The binder covers a patch built from two stretches of a helix-turn-helix transcriptional regulator from Bacillota. Each stretch is the end of a helix running into a loop, and together they present alanine, leucine, isoleucine and tyrosine side chains among charged and polar ones.

Target sequence: MALSDEIILIRKKGYCTQVEFAERIGVSFSTVNRWETGKMSPNVSTMKRLKAYCDALNIEFGNVEKAWLERESNPDENKENKK

The binder is a nanobody, numbered sequentially along its chain and not by an antibody scheme.

Starting design: EVQLVESGGGLVQTGDSLRLSCAASGSIRNIWFMAWFRQAPGKQRELVARVMSDGTLQYADFAKVRFTISRDTAKQTVYLQMSSLRPEDTAVYYCAVYANFRPYWGQGTQVTVSS

Predicted structure:
Amino acid sequence: MALSDEIILIRKKGYCTQVEFAERIGVSFSTVNRWETGKMSPNVSTMKRLKAYCDALNIEFGNVEKAWLERESNPDENKENKK
Amino acid sequence: EVQLVESGGGLVQTGDSLRLSCAASGSIRNIWFMAWFRQAPGKQRELVARVMSDGTLQYADFAKVRFTISRDTAKQTVYLQMSSLRPEDTAVYYCAVYANFRPYWGQGTQVTVSS
């Protein structure tokens, strides 16, 4: 699954809106929206926050981590996400 | 700054009870939940129980019958009453508090249950 889809799944497992998700992680609503529409990828700092959120909610983080790592190892994919 | 201090762990025998305590101090705002997790040697950390800010309780399946989570809001303290302990309950038990838009973790307290 794409990174954006994995992030959406995490939010839905927490039964929260994009606004609530953003608040609980400490990022902006527009950041969450950009993640979930595939227009932006979390940086390392934000991935750490997302992992901390998942750990505290007992939500599996491995799939989103795998998708994020596979995206980082593909420089062309990273360029496209910055668009 | 939030600090969490766990206590109440120890060595007990099968069938015994223990009560764990976790006191939270510091600048605590917007508490979403307080929780207990545990991690046995060679295993992943797992949720034991969680108390939400609205008072809702959530338990892992293994904990539903034998463990009770409770909170003293005035003392900002969460408790885990563990009954009918078994050797498989042997683990480090961690307090967690999700507040100030992030989680905080205690250092853990060891619980060892001998047969």
């Amino acid at each position: 699954m794409a990174l954006s889809d994995e992030i959406i799944l995490i939010r839905k497992k927490g039964y929260c809106t994009q606004v609530e998700f953003a608040e609980r992680i400490g990022v902006s609503f527009s950041t969450v929206n950009r993640w979930e529409t595939g227009k932006m990828s979390p940086n390392v700092s934000t991935m750490k926050r997302l992992k901390a959120y998942c750990d505290a909610l007992n939500i599996e983080f491995g799939n989103v981590e795998k998708a994020w790592l596979e995206r980082e190892s593909n420089p062309d994919e990273n360029k496209e996400n910055k668009k | 700054e939030v600090q969490l201090v766990e206590s109440g762990g120890g060595l007990v025998q099968t069938g015994d009870s223990l009560r764990l305590s976790c006191a939270a101090s510091g600048s605590i705002r917007n508490i979403w939940f307080m929780a207990w997790f545990r991690q046995a040697p060679g295993k992943q950390r797992e949720l034991v129980a969680r108390v939400m800010s609205d008072g809702t309780l959530q338990y892992a399946d293994f904990a539903k019958v034998r463990f009770t989570i409770s909170r003293d809001t005035a003392k900002q303290t969460v408790y885990l009453q563990m009954s009918s302990l078994r050797p498989e309950d042997t683990a480090v038990y961690y307090c967690a508090v999700y507040a100030n838009f992030r989680p905080y973790w205690g250092q853990g307290t060891q619980v060892t249950v001998s047969s």

At the start, Trp32 and Phe33 of CDR1 lie against target Leu57. Arg50 of CDR2 hydrogen bonds to the backbone of target Ala56, and Tyr98 of CDR3 to that of target Arg24. Two more CDR3 residues, Phe101 and Pro103, and the framework's Phe37, Leu47 and Trp105 complete the binder's side. All structures, and every verdict on whether binding rises, falls or holds, are computed, not measured. Each step makes replacements in the best binder so far, the current lead.

## Step 1: positions 50 and 101

Arg50Tyr + Phe101Tyr pushes predicted binding sharply downward. It removes the arginine that bonds to the backbone of target Ala56 and adds a hydroxyl to the ring beside target Glu23. The variant cannot be placed reliably, so the cause stays open.

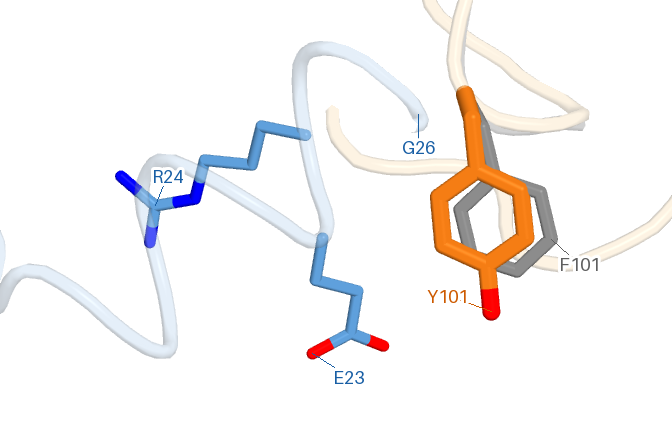
Phe101Tyr laid onto the earlier pose near target Glu23, Arg24 and Gly26, with the old side chain gray, the new one orange and target residues blue. Each close-up shows one of several predicted models, with close polar atoms joined by dashes; the text counts only contacts that most of the models share.

## Step 2: positions 33 and 101

The binder bearing Phe33Leu + Phe101Tyr is predicted to stick worse than the current lead. Phe33 rests on target Ala56 and Leu57, and leucine offers less surface to cover them. With no dependable structure, neither replacement can be singled out.

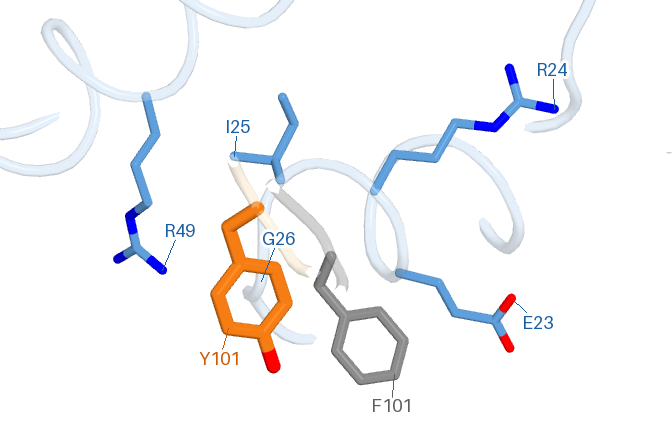
Phe101Tyr beside target Glu23 to Gly26 and Arg49.

## Step 3: positions 50 and 103

So, Arg50His + Pro103Ser versus the current lead: the variant is predicted to bind tighter, and both replacements carry forward. His50 keeps the contact with target Leu57 but gives up the hydrogen bond, while Ser103 keeps target Ala52 and releases Ala56.

Other contacts shift too. Phe33 gains target Tyr53, Phe37 gains target Asn58, Trp32 trades target Tyr53 and Leu57 for Glu23, and Tyr98 stops packing against target Arg24 while still bonding to it. The binder seems to settle differently, though neither replacement can claim the gain alone.

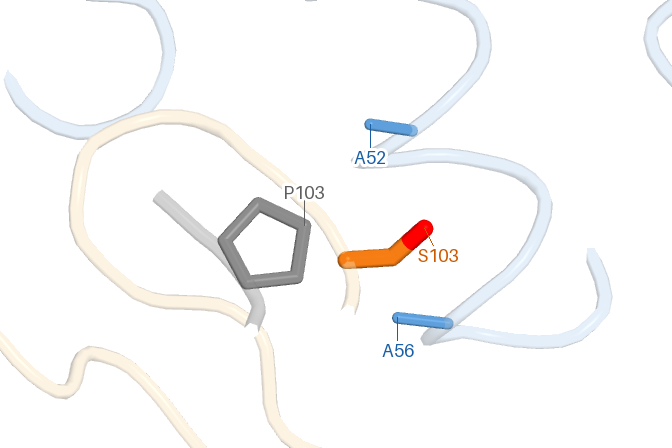
Pro103Ser beside target Ala52 and Ala56.

## Step 4: positions 52 and 98

Judged against the current lead, Met52Asp + Tyr98Ala confers greatly diminished predicted binding. Alanine can reproduce neither Tyr98's bond to target Arg24 nor its ring's contact with target Ala52 and Tyr53. The binder's Met52, in CDR2, only grazes the target, although a charge there may also cost something.

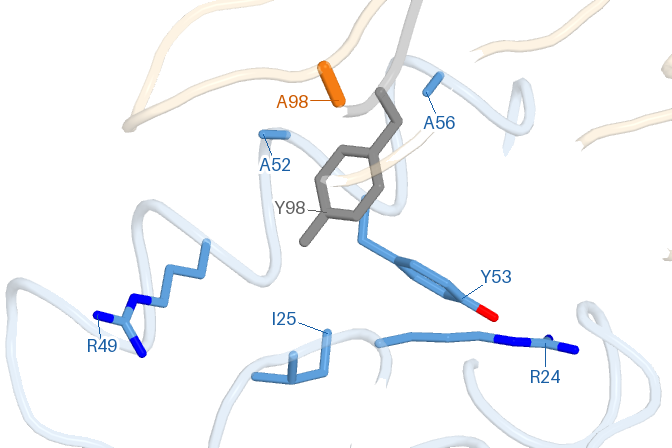
Tyr98Ala among target Arg24, Ala52, Tyr53 and Ala56.

## Step 5: position 101

Phe101Asp is classed, by prediction, as strongly affinity-reducing. In the current lead, Phe101 lies across target Arg24, Ile25, Gly26 and Arg49. Two arginines might seem to invite an acid, but this site probably favors a broad ring over a short carboxylate that is costly to strip of water.

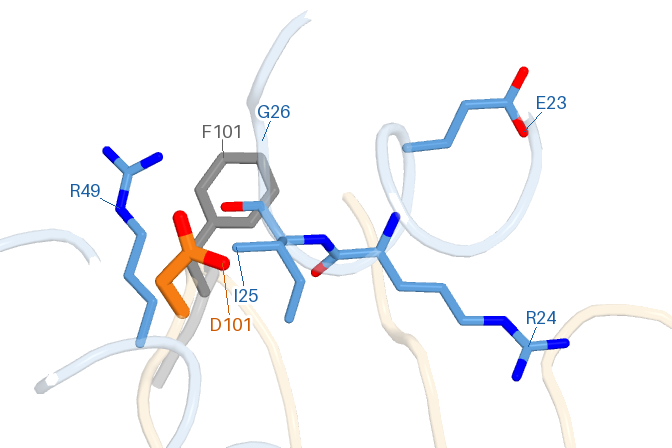
Phe101Asp laid onto the earlier pose near target Arg24, Ile25, Gly26 and Arg49.

## Step 6: positions 50 and 101

For His50Arg + Phe101Tyr, we'd expect binding far weaker than the current lead's. His50 touches target Leu57, and the longer, charged arginine may no longer fit the shifted interface where it once made a hydrogen bond. No trustworthy structure is available to check this.

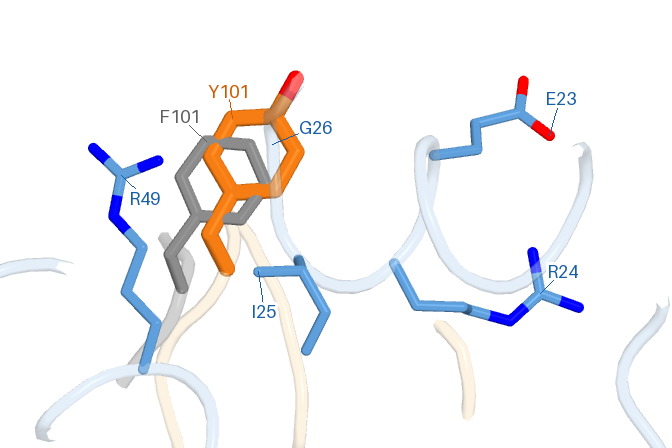
Phe101Tyr near target Arg24, Ile25, Gly26 and Arg49.

## Step 7: positions 35 and 98

Ala35Phe + Tyr98Ser drives computed binding steeply down. Ala35 in CDR1 just brushes target Ala56, so phenylalanine could crowd that spot. Serine keeps a hydroxyl at 98, but is probably too short to carry it to the backbone of target Arg24.

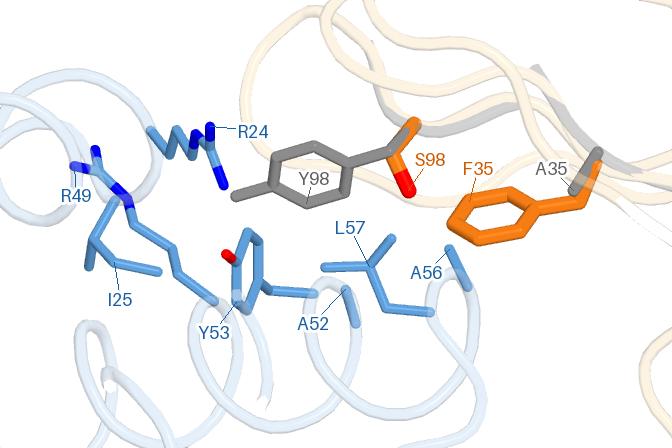
Ala35Phe + Tyr98Ser laid onto the earlier pose near target Arg24, Tyr53 and Ala56.

## Step 8: position 32

With Trp32Leu, the binder is expected to hold the target better, and it becomes the current lead. Tryptophan touches target Glu23 and Arg24, whereas leucine touches only Arg24. A smaller hydrophobic group may sit more easily along the arginine's carbon chain, but the contacts alone do not explain the gain.

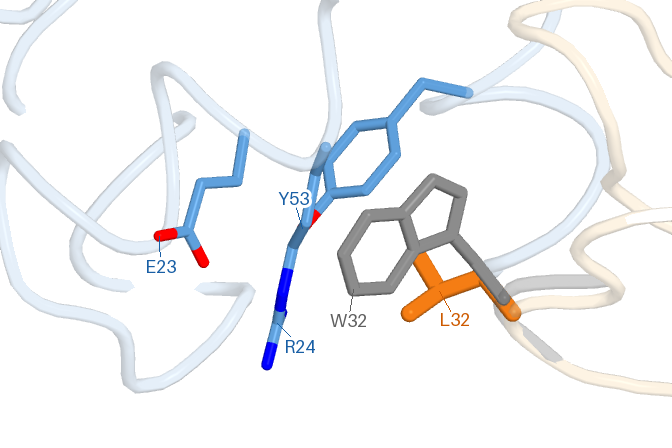
Trp32Leu beside target Glu23, Arg24 and Tyr53.

## Step 9: positions 33 and 101

Set Phe33Leu + Phe101Tyr against the current lead: the variant is modelled to bind tighter, and takes over. Leu33 keeps target Ala56 and Leu57 but loses Tyr53, and Tyr101 covers the same four target residues as phenylalanine. Tyr98 gains target Ala56, while His50 eases away from target Leu57.

This very pair lowers predicted binding in step 2. Its effect therefore depends on the background, which now differs at binder positions 32, 50 and 103.

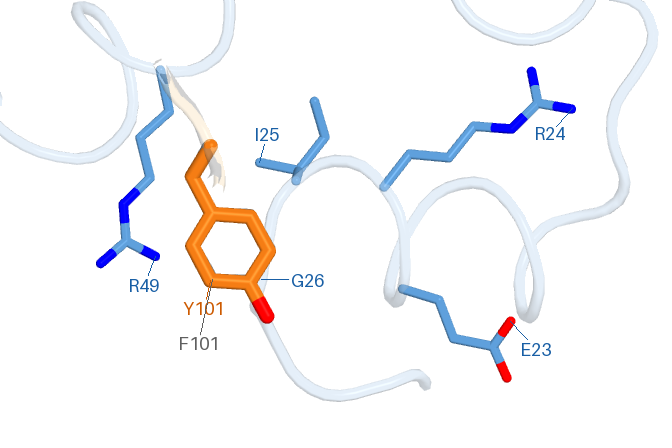
Phe101Tyr against target Arg24, Ile25, Gly26 and Arg49.

## Step 10: positions 33 and 98

Relative to the current lead, Leu33Met + Tyr98Ile confers much poorer computed binding. Methionine puts a more flexible chain beside target Ala56 and Leu57. Isoleucine is hydrophobic, but lacks both the flat ring and the hydroxyl that Tyr98 uses, which may be the greater loss.

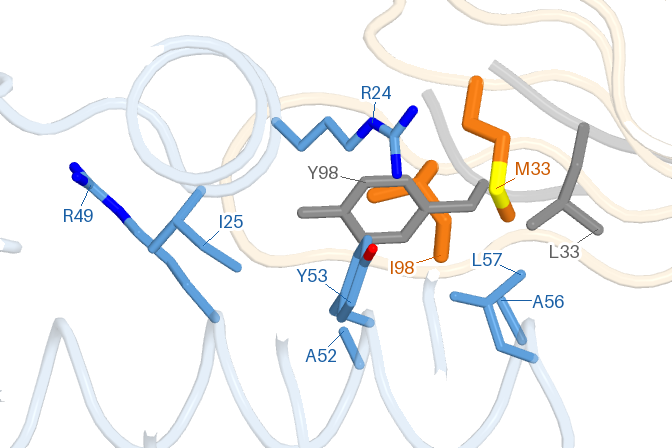
Leu33Met + Tyr98Ile near target Arg24, Tyr53, Ala56 and Leu57.

## Step 11: positions 98 and 102

The prediction classes Tyr98Phe + Arg102Ala as severely affinity-reducing. Phenylalanine retains the ring but cannot make the hydrogen bond to target Arg24, and Arg102 in CDR3 has only a glancing contact with target Ala52. This points toward the hydroxyl, although Arg102 could matter by shaping the loop.

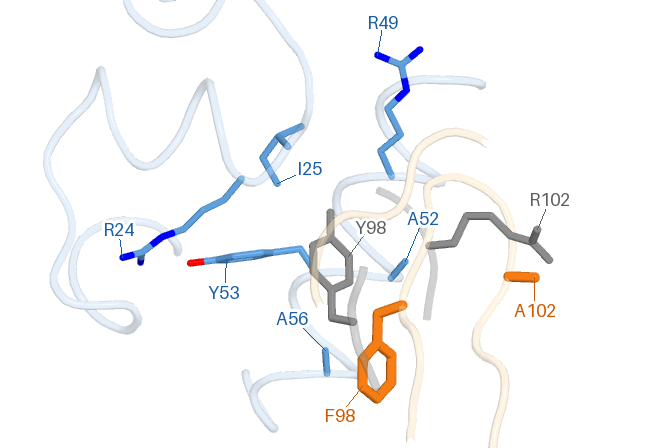
Tyr98Phe + Arg102Ala near target Arg24, Ala52 and Tyr53.

## Step 12: positions 32 and 98

We'd expect Leu32Val + Tyr98Ser to bind much more weakly than the current lead. Leu32 by now touches target Tyr53 as well as Arg24, and the shorter valine may not span them. Serine again removes the ring that covers target Ala52, Tyr53 and Ala56.

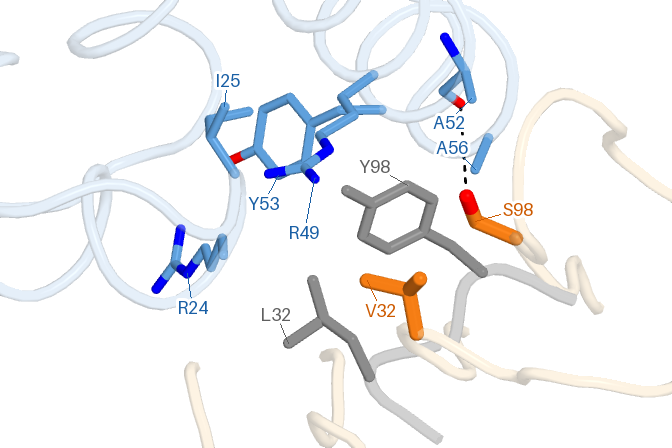
Leu32Val + Tyr98Ser near target Arg24, Tyr53 and Ala56.

## Step 13: positions 33 and 102

Leu33Pro + Arg102Tyr sends predicted binding far downward. Proline could distort CDR1 and undo Leu33's contact with target Ala56 and Leu57, while tyrosine brings a bulky ring to the edge of the interface. The variant has no reliable placement to tell these apart.

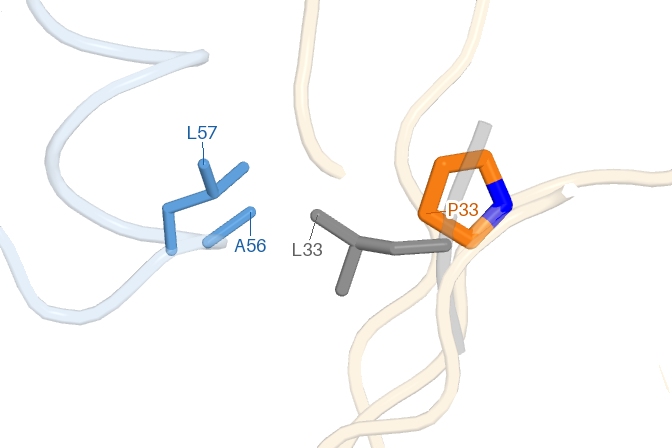
Leu33Pro laid onto the earlier pose beside target Ala56 and Leu57.

## Step 14: position 103

The binder bearing Ser103Leu is predicted to stick about as well as the current lead, which stays. Serine touches only target Ala52, and leucine adds Asp55 and Ala56. However, Phe37 loses target Asn58 and Trp105 loses target Asp55, so gains and losses plausibly cancel.

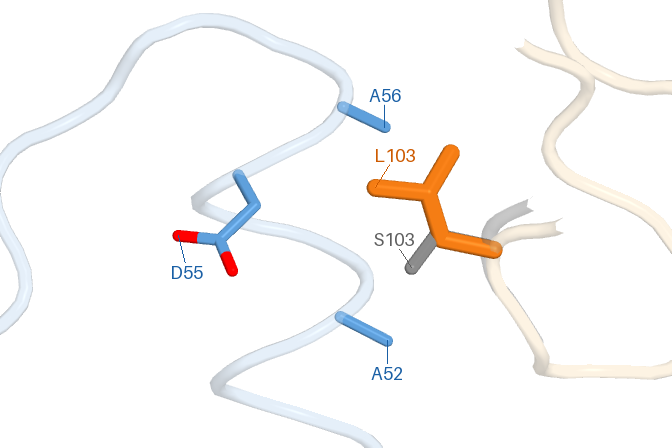
Ser103Leu beside target Ala52, Asp55 and Ala56.

## Step 15: position 103

Now Ser103Asn versus the current lead: the variant is computed to bind more weakly. Asparagine reaches target Ala56 in addition to Ala52, but Trp105 loses target Asp55. Unlike leucine, a polar amide facing two methyl groups probably offers little in compensation.

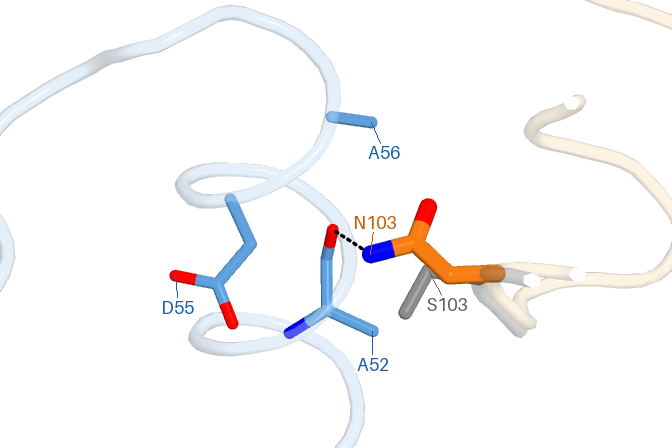
Ser103Asn beside target Ala52, Asp55 and Ala56.

## Step 16: positions 50 and 98

Compared with the current lead, His50Arg + Tyr98Ile gives greatly reduced predicted binding. His50 now hardly reaches target Leu57, whereas Tyr98 bridges both stretches of the patch. Losing that bridge is a likely cause, though arginine may contribute.

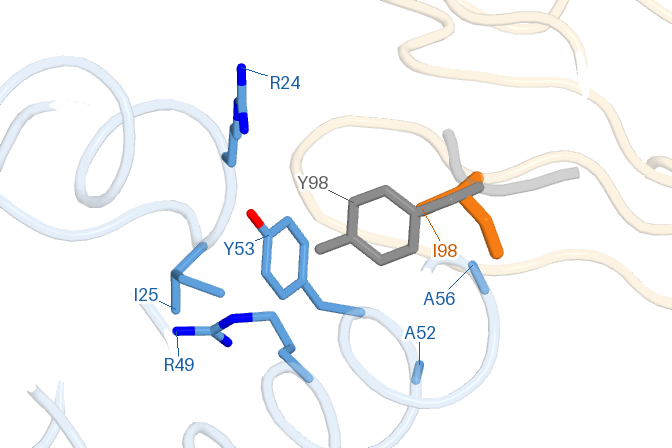
Tyr98Ile among target Arg24, Ala52, Tyr53 and Ala56.

## Step 17: positions 33 and 98

Leu33Phe + Tyr98Val is predicted to be heavily affinity-reducing. Earlier leads accommodate phenylalanine at 33, against target Ala56 and Leu57. Suspicion therefore falls more on valine, whose small side chain cannot bond to target Arg24.

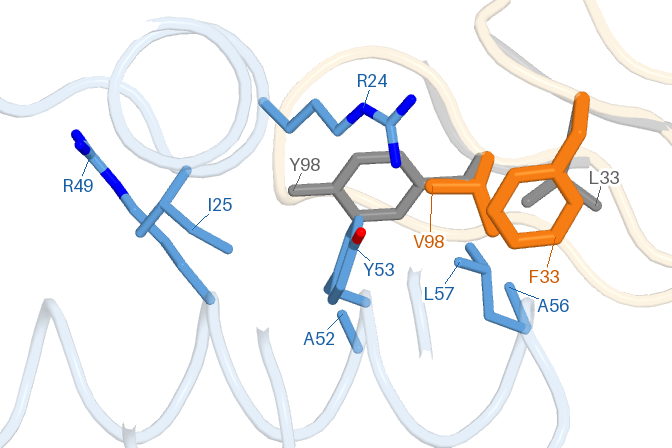
Leu33Phe + Tyr98Val laid onto the earlier pose near target Arg24, Ala56 and Leu57.

## Step 18: position 101

For Tyr101Phe, we'd expect binding on par with the current lead's, and tyrosine stays. Both rings cover target Arg24, Ile25, Gly26 and Arg49, so this hydroxyl appears dispensable. That suggests Phe33Leu supplies most of the gain in step 9.

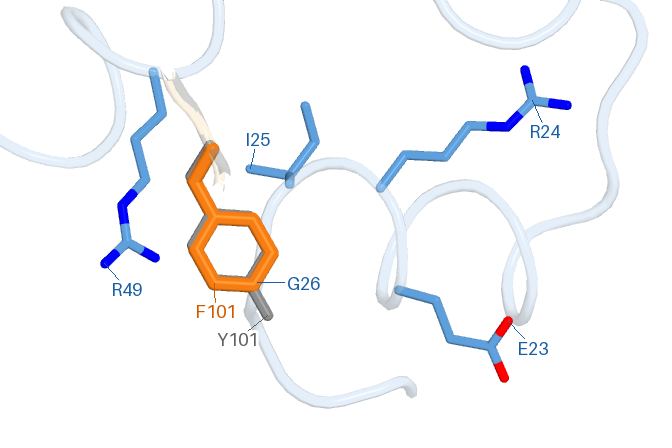
Tyr101Phe against target Arg24, Ile25, Gly26 and Arg49.

## Step 19: positions 33 and 103

Leu33Gly + Ser103Asp pushes modelled binding a long way down. Glycine removes the side chain covering target Ala56 and Leu57, and aspartate sets a negative charge by target Ala52, near Asp55. Either could be responsible, and no dependable structure separates them.

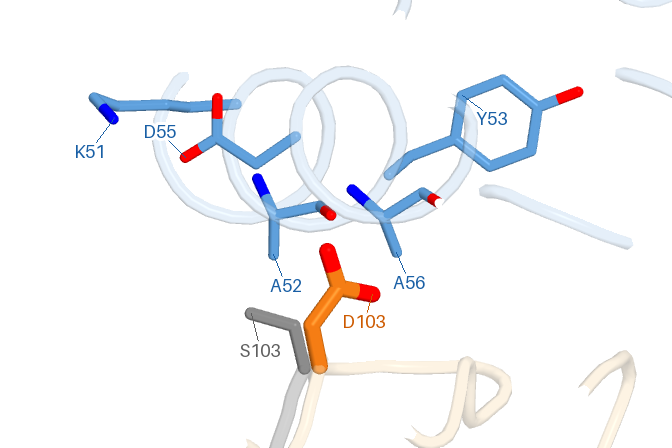
Ser103Asp laid onto the earlier pose near target Lys51, Ala52, Asp55 and Ala56.

## What this target wants

The best design is the lead from step 9, carrying Trp32Leu + Phe33Leu + Arg50His + Phe101Tyr + Pro103Ser. It is predicted to bind far better than the start, with a confidently modelled interface.

Final design: EVQLVESGGGLVQTGDSLRLSCAASGSIRNILLMAWFRQAPGKQRELVAHVMSDGTLQYADFAKVRFTISRDTAKQTVYLQMSSLRPEDTAVYYCAVYANYRSYWGQGTQVTVSS

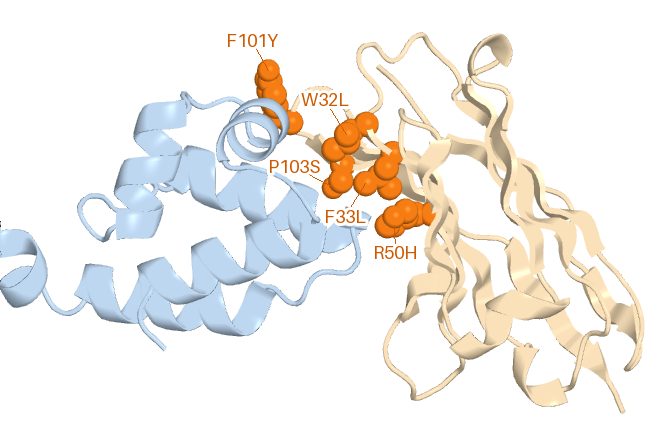
The final complex, with the target pale blue, the binder pale orange and side chains that differ from the start as orange spheres.

The predictions favor two aromatic residues in CDR3. Tyr98 bonds to the backbone of target Arg24 and covers Ala52, Tyr53 and Ala56. Every variant lacking it fares far worse, although each also carries a second replacement. Position 101 takes phenylalanine or tyrosine over target Arg24 to Gly26 and Arg49.

In CDR1 the predictions favor leucine at 32, against target Arg24 and Tyr53, and, in this background, at 33, against target Ala56 and Leu57. Histidine serves at 50, and serine or leucine at 103. The framework's Phe37, Leu47 and Trp105, never varied here, cover target Asp55, Ala56 and Asn58.

The predictions argue against aspartate at 101 and asparagine at 103. On the less certain evidence of paired replacements, they also discourage replacing Tyr98, putting proline or glycine at 33, and returning to arginine at 50.